# Designing a minibinder against a Lysobacter HTH protein

The target is an HTH iclR-type domain-containing protein from Lysobacter, and the sequence used here may be just one domain of it.

Target sequence: MAGAVMTSDLRRFVVAKIHSVPMLEALLLLRSRDDGWATGELAARLYLPESRVRQLLGELCHERLATMDGDRARYAPTSADVEQIVDALAATYSRHVVAVTELIHSGVGRQARDFADAFVLRRDE

The starting design is a 93-residue minibinder: GIELRVRDGGLELEARIELSDGRVMEQVQKAKNEEEFREKFRLLYVVAYFFLDNPEKYGISKEDAKKLLEEVKKAAKENGLDEDIKEFKELFD

Predicted structure:
Amino acid sequence: MAGAVMTSDLRRFVVAKIHSVPMLEALLLLRSRDDGWATGELAARLYLPESRVRQLLGELCHERLATMDGDRARYAPTSADVEQIVDALAATYSRHVVAVTELIHSGVGRQARDFADAFVLRRDE
Amino acid sequence: GIELRVRDGGLELEARIELSDGRVMEQVQKAKNEEEFREKFRLLYVVAYFFLDNPEKYGISKEDAKKLLEEVKKAAKENGLDEDIKEFKELFD
């Protein structure tokens, strides 16, 4: 069970924001460099097609973990709290790859996002 | 409120929460059997945390996201589903 290895804050972050292992790897590469990555450069490093990397970057921007300036992506956590959680995730991923991977692959995050998106917001008449 | 209904051939989970700005947030989920229903109920607990984490993404206030979480916990207690959310509480809390 991933819970014994990770804090509840970290588990919630992974379930809510990290959609796939390639997304996590892209995030950690962005974190590793202050001046950012050109999209093609990142695609070469991840050994992925550029179209897939653009998808991953879109997901990271949507989750407010990255920003785009033209073709260049940068790590952009919105707060010190988010930065600390991502630091913990990086450390945990390096030492407990299986626990993090199992949580991402559980599908709980994707199912919960689909469930959340199906809520209807309306004003009663 | 969060309500469980028995329908011909299955179960129904209805989530209907009145928001502080006068809007209603709602969803109805059908389940073929009790096992599927319990899975959907557990997902509703996770969704409440998604709303708490980023309420702006879902167009609601943090106060209203907390209201959903409390309604899910209340429904779990009222319907004997505390054990069903326990493993997610251990995972997320």

The site on the target includes a helical stretch from Ser8 to Lys17, another from Val108 to Ala118, and Phe119, which leads into a strand from Val120 to Arg123. The binder's third strand pairs with that strand, while its first and third helices meet the helical surface.

All structures and changes in binding described here are computational predictions, not experimental observations. Each variant is made from the running best and compared with it.

## Phe92Leu

Q: What happens when Phe92, in the binder's third helix, becomes leucine?

A: The variant ranks about the same, and the running best is unchanged. Phe92 touches target Arg12 and Val15. Leucine loses Val15 but keeps both the contact and the backbone hydrogen bond with Arg12, suggesting that a ring is optional here.

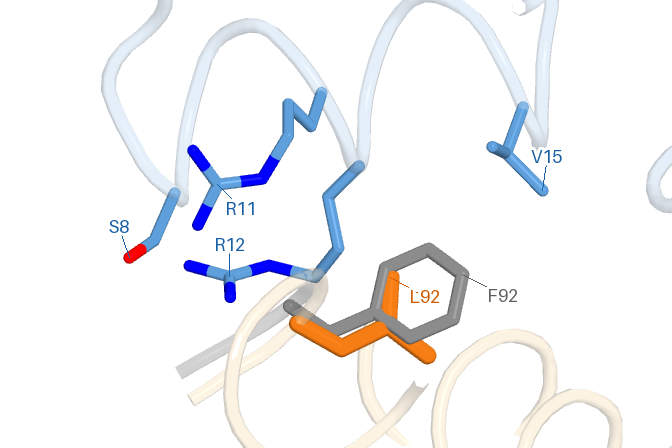
Phe92Leu beside target Ser8, Arg11, Arg12 and Val15, with the old side chain gray, the new one orange and target residues blue. Each close-up shows one of several predicted models, with close polar atoms joined by dashes; the text goes by what most predictions agree on, which may be fewer bonds.

## Gln27Asn

Q: How does shortening Gln27 to asparagine, in the binder's third strand, affect the design?

A: No real change in affinity is expected, so the mutation is not kept. Glutamine hydrogen-bonds to the backbone of target Phe115, whereas asparagine bonds to that of Ala118. Both lie against Phe115 and Phe119, so either amide seems able to serve.

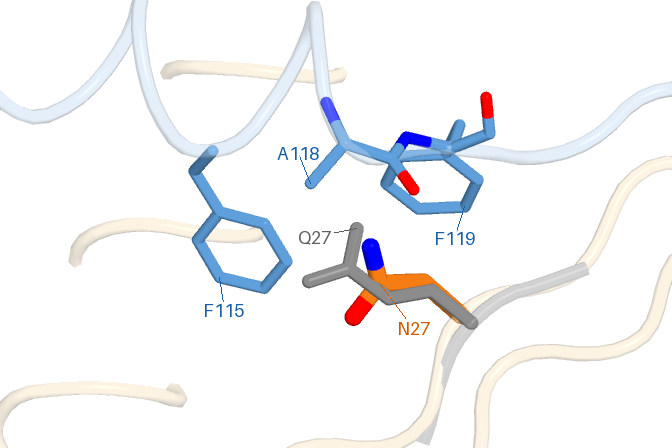
Gln27Asn with target Phe115, Ala118 and Phe119.

## Val46Ile

Q: What follows from enlarging Val46 to isoleucine in the binder's first helix?

A: The two designs rank about level, and valine stays. Valine touches target Val108 and Ala112, but isoleucine touches only Ala112. Binder Glu90 and Leu91 also lose their backbone hydrogen bonds to target Arg11, at no evident cost.

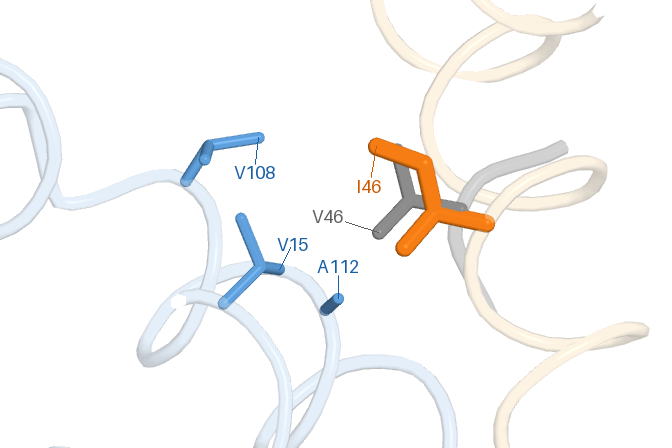
Val46Ile with target Val15, Val108 and Ala112.

## Lys57Glu and Leu91Val

Q: How does the binder fare with Lys57Glu in a loop and Leu91Val in its third helix?

A: This variant ranks higher and becomes the running best. Lys57 only grazes target His62 and Glu63, while Glu57 forms a salt bridge with Lys17, despite lying near the like-charged Glu63. Binder Asp53 switches its own salt bridge from Lys17 to Arg12. Val91 still touches target Arg11 but gives up leucine's backbone bond to it and the contact with Leu103.

Pairing both basic target residues with acids may explain the gain, though neither mutation is tested alone.

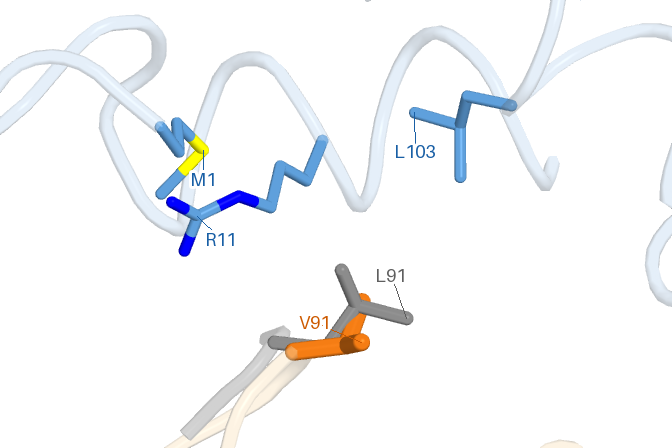
Leu91Val with target Met1, Arg11 and Leu103.

## Arg23Tyr and Gln27Asn

Q: What is the effect of combining Arg23Tyr with Gln27Asn in the binder's third strand?

A: The pair is expected to enhance affinity, and both mutations are carried forward. Arg23 holds a positive charge close to target Arg123. Tyrosine removes that charge, keeps the contacts with Arg122 and Arg123, and adds Leu121. Asn27 this time preserves glutamine's hydrogen bond to the Phe115 backbone, and binder Asn54 gains a hydrogen bond to target Lys17.

Relief of repulsion is a plausible reason, but Gln27Asn was neutral in a different background, so tyrosine cannot take sole credit.

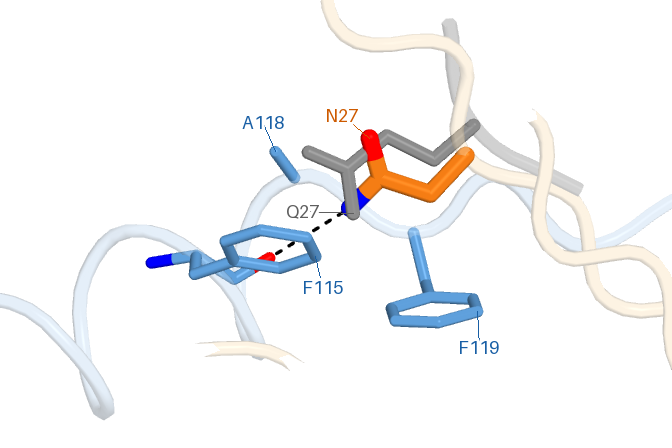
Gln27Asn with target Phe115, Ala118 and Phe119.

## Val24Ile and Phe50Met

Q: What comes of Val24Ile in the binder's third strand together with Phe50Met in its first helix?

A: The variant ranks far worse and is dropped. Ile24 keeps the backbone pairing with target Arg122 but loses valine's contact with Asp124. Phe50 spans target Val15, Ala16, Ala112 and Arg113, whereas methionine reaches only Ala112 and Arg113. Losing that link between two helices could be costly, although this variant cannot separate the mutations.

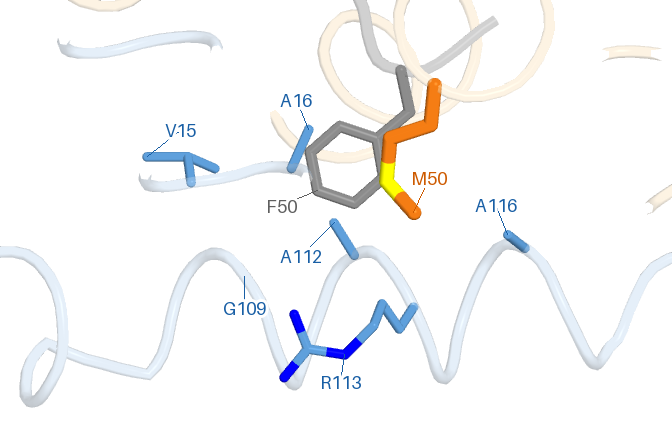
Phe50Met with target Val15, Ala16, Gly109, Ala112, Arg113 and Ala116.

## Phe50Trp and Val91Asp

Q: How do Phe50Trp in the binder's first helix and Val91Asp in its third change the ranking?

A: Together they rank lower, and neither is kept. Tryptophan retains the phenylalanine's partners and adds target Gly109, but binder Val46, Asn54 and Tyr58 lose contacts. Val91 touches target Arg11 and, in the running best as now modelled, also makes a backbone bond to it. Aspartate loses both and only brushes Ser8, forming no salt bridge. Crowding by the larger ring or loss of the nonpolar contact could be responsible.

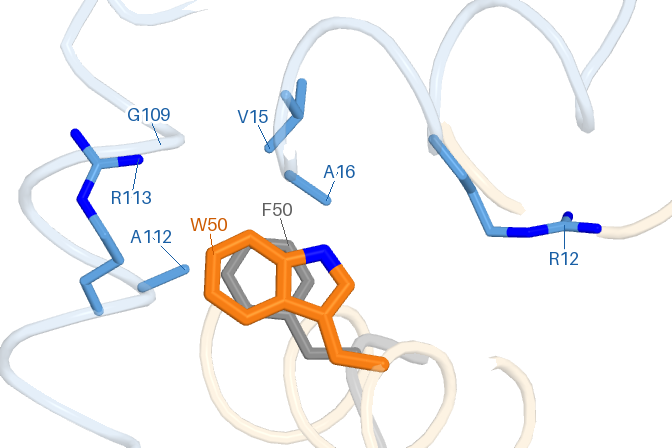
Phe50Trp with target Arg12, Val15, Ala16, Gly109, Ala112 and Arg113.

## Asp21Glu

Q: What does lengthening Asp21 to glutamate do in the loop before the binder's third strand?

A: It is expected to reduce affinity, so aspartate remains. Either acid makes only marginal contact with target Arg123. The variant even gains a backbone hydrogen bond between binder Gly22 and target Asp124, so the contacts do not explain the decline.

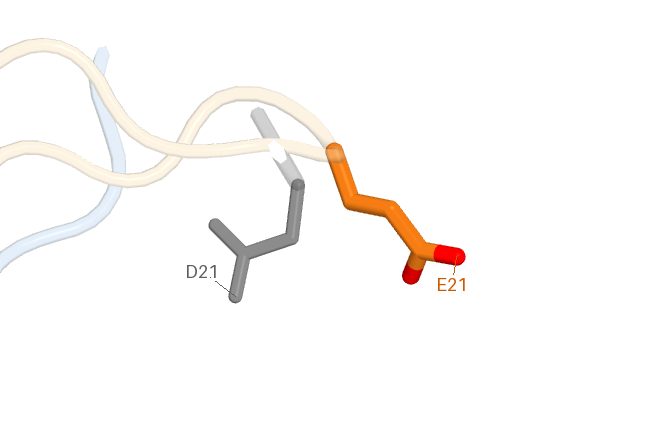
Asp21Glu, with the old binder laid onto the new pose and no target residue close enough to be drawn.

## Phe51Trp

Q: What happens when tryptophan replaces Phe51 in the binder's first helix?

A: The variant is expected to be a weaker binder and is set aside. Both rings rest against target Phe119, so the extra bulk finds no new partner. Tryptophan may fit the space less well, but the contacts show no clear cause.

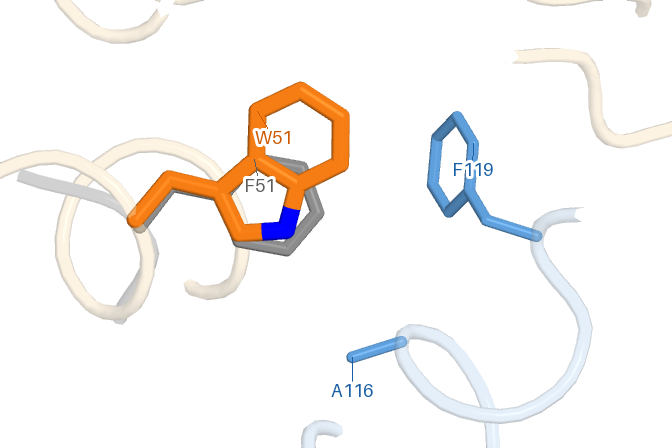
Phe51Trp with target Ala116 and Phe119.

## Tyr23Arg and Gln29Tyr

Q: How does the binder respond to Tyr23Arg and Gln29Tyr, both in its third strand?

A: Its ranking hardly moves, and the running best stands. Arg23 loses target Leu121 and brings back the like charge near Arg123. Tyr29 makes no lasting contact where glutamine touched target Phe115, and binder Asn27 loses its hold on Phe115 too.

These losses do not account for a level result, which cautions against crediting the earlier gain to Tyr23 alone.

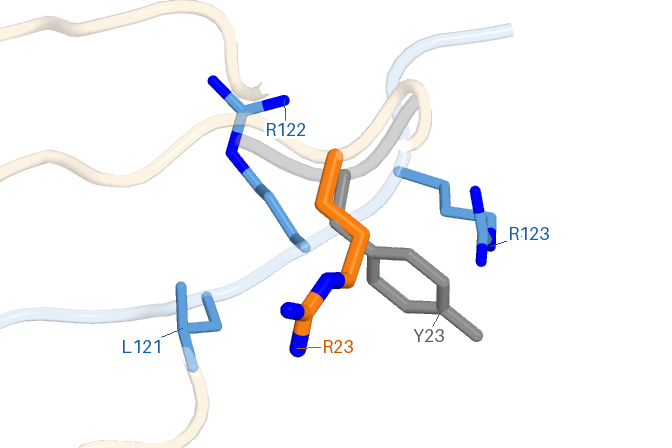
Tyr23Arg with target Leu121, Arg122 and Arg123.

## Phe50Met

Q: What does Phe50Met, in the binder's first helix, do on its own?

A: It is expected to reduce affinity sharply, and phenylalanine stays. Methionine again keeps target Ala112 and Arg113 while losing Val15 and Ala16. Binder Asn54, Tyr58 and Phe88 also lose their respective contacts with target Lys17, Ala116 and Val108.

This mutation alone is therefore enough for a large drop. A broad, rigid ring probably bridges the two target helices in a way that a slender, flexible chain cannot.

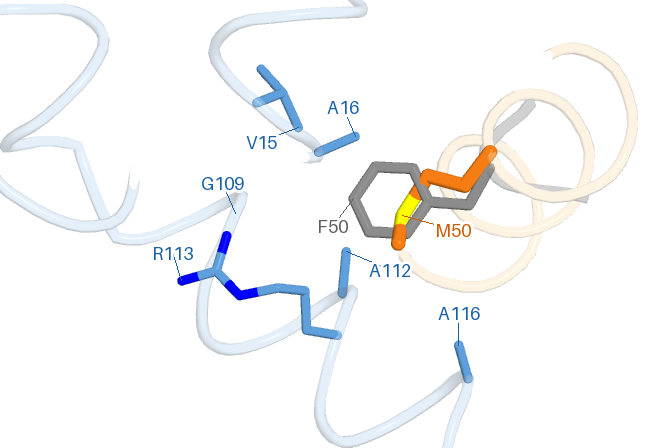
Phe50Met with target Val15, Ala16, Gly109, Ala112, Arg113 and Ala116.

## Ala15Ile

Q: What results from replacing Ala15 with isoleucine in the binder's second strand?

A: The variant ranks better and takes over as the running best. Alanine touches only target Phe119, while isoleucine reaches Phe115 as well. Binder Gly22 also gains a backbone hydrogen bond with target Asp124. The branched side chain suits a strand and likely fills spare room beside the two aromatic rings.

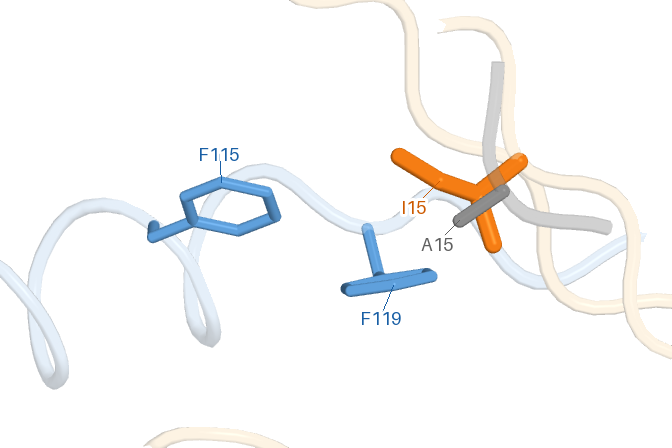
Ala15Ile with target Phe115 and Phe119.

## Asn54Phe and Lys77Glu

Q: How does the design fare with Asn54Phe in a binder loop and Lys77Glu in its second helix?

A: A stronger binder is expected, and both mutations join the running best. Phe54 trades asparagine's hydrogen bond to target Lys17 for nonpolar contact with Ala16 and Lys17, and binder Glu57 now touches target Arg64. Position 77 has no stable contact with the target before or after.

The ring offers the more direct explanation, since lysine's long carbon chain makes a good surface for it, but the charge reversal may also contribute.

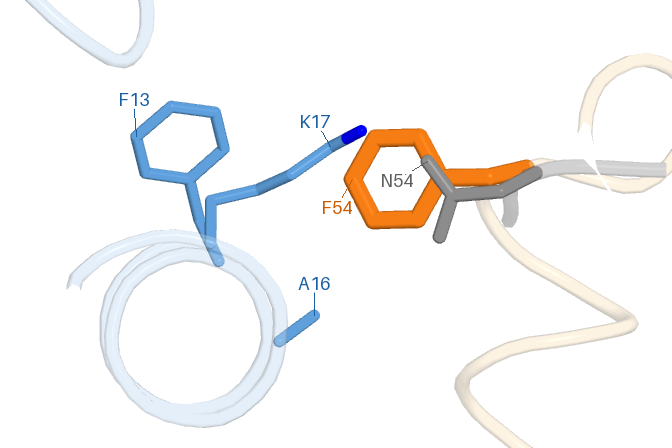
Asn54Phe with target Phe13, Ala16 and Lys17.

## Val91Ile

Q: What is the effect of changing Val91 to isoleucine in the binder's third helix?

A: Affinity is expected to rise, and isoleucine is carried forward. Both residues touch target Arg11 and make a backbone hydrogen bond to it, while a bond from valine to Ser8 is lost. Isoleucine may cover the arginine's carbon chain better, but no new contact accounts for the gain.

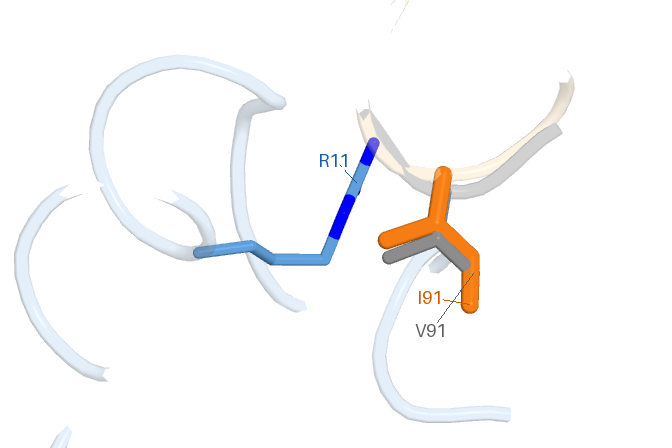
Val91Ile with target Arg11.

## Lys40Val and Tyr49Trp

Q: What follows when the binder's first helix receives Lys40Val and Tyr49Trp?

A: The combination ranks worse, leaving the running best in place. Val40 makes firmer contact with target Phe115 than lysine does, and Trp49 lies against Arg12 just as tyrosine does. With contacts also gained elsewhere, they offer no explanation, and neither mutation can be singled out.

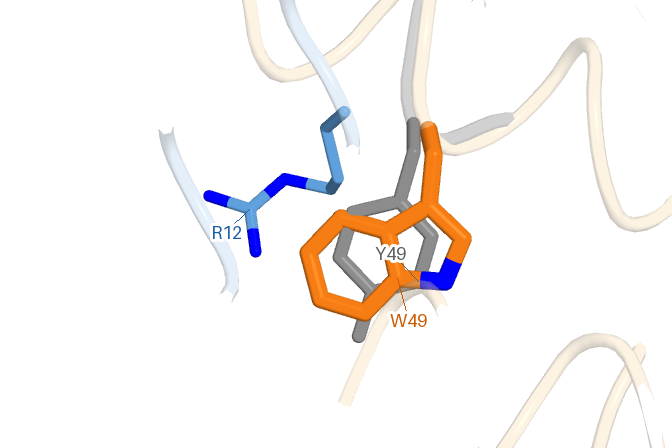
Tyr49Trp with target Arg12.

## Asp53Asn

Q: What happens when Asp53, in the binder's first helix, becomes asparagine?

A: The variant is expected to bind more weakly and is not adopted. Aspartate forms a salt bridge with target Arg12, whereas asparagine merely touches it. A new backbone bond from binder Asp93 to target Ser8 does not compensate. Since the two side chains are similar in shape, the charge probably matters.

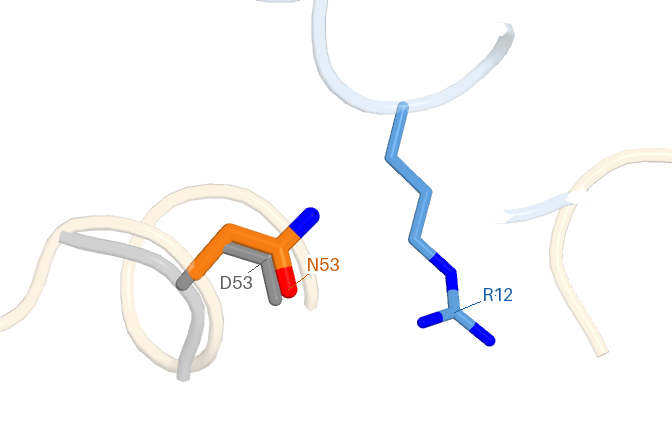
Asp53Asn with target Arg12.

## The overall best design

The overall best is the variant that introduced Val91Ile. It ranks far better than the start, and its interface is predicted with confidence. Relative to the start, it carries Ala15Ile, Arg23Tyr, Gln27Asn, Asn54Phe, Lys57Glu, Lys77Glu and Leu91Ile.

Final sequence: GIELRVRDGGLELEIRIELSDGYVMENVQKAKNEEEFREKFRLLYVVAYFFLDFPEEYGISKEDAKKLLEEVKKAAEENGLDEDIKEFKEIFD

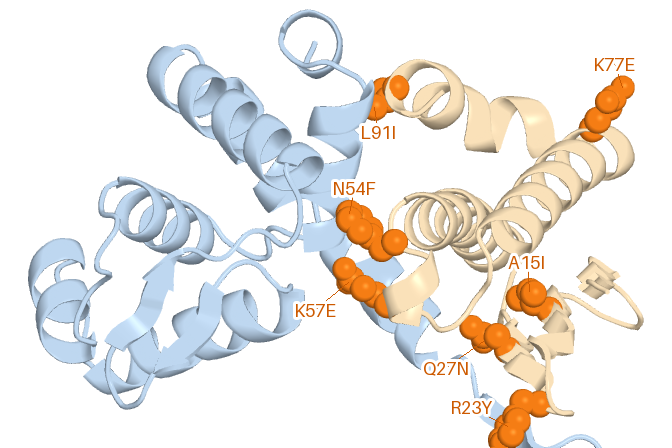
The whole final complex, with the target pale blue, the binder pale orange and side chains that differ from the start as orange spheres.

## What this target wants from a binder

The predictions favor phenylalanine at binder position 50, bridging target Val15 and Ala16 to Ala112 and Arg113. Around target Phe115 and Phe119, they favor a nonpolar surface made by binder Ile15, Met25, Leu43, Leu44, Val47 and Phe51, with an amide at position 27. Binder Gly22, Val24 and Glu26 supply backbone pairing with the target's strand and its end.

Along the target's basic helix, the predictions favor an acid at binder position 53 for Arg12 and isoleucine over valine at 91 for Arg11. Glu57 and Phe54 near target Lys17, and Tyr23 near Arg123, also belong to higher-ranking designs, though each arrived with a second mutation.

The changes to avoid are methionine at binder position 50 above all, then tryptophan at 51, glutamate at 21 and asparagine at 53. Tryptophan at 49 or 50, valine at 40 and aspartate at 91 are suspect only as members of lower-ranking pairs.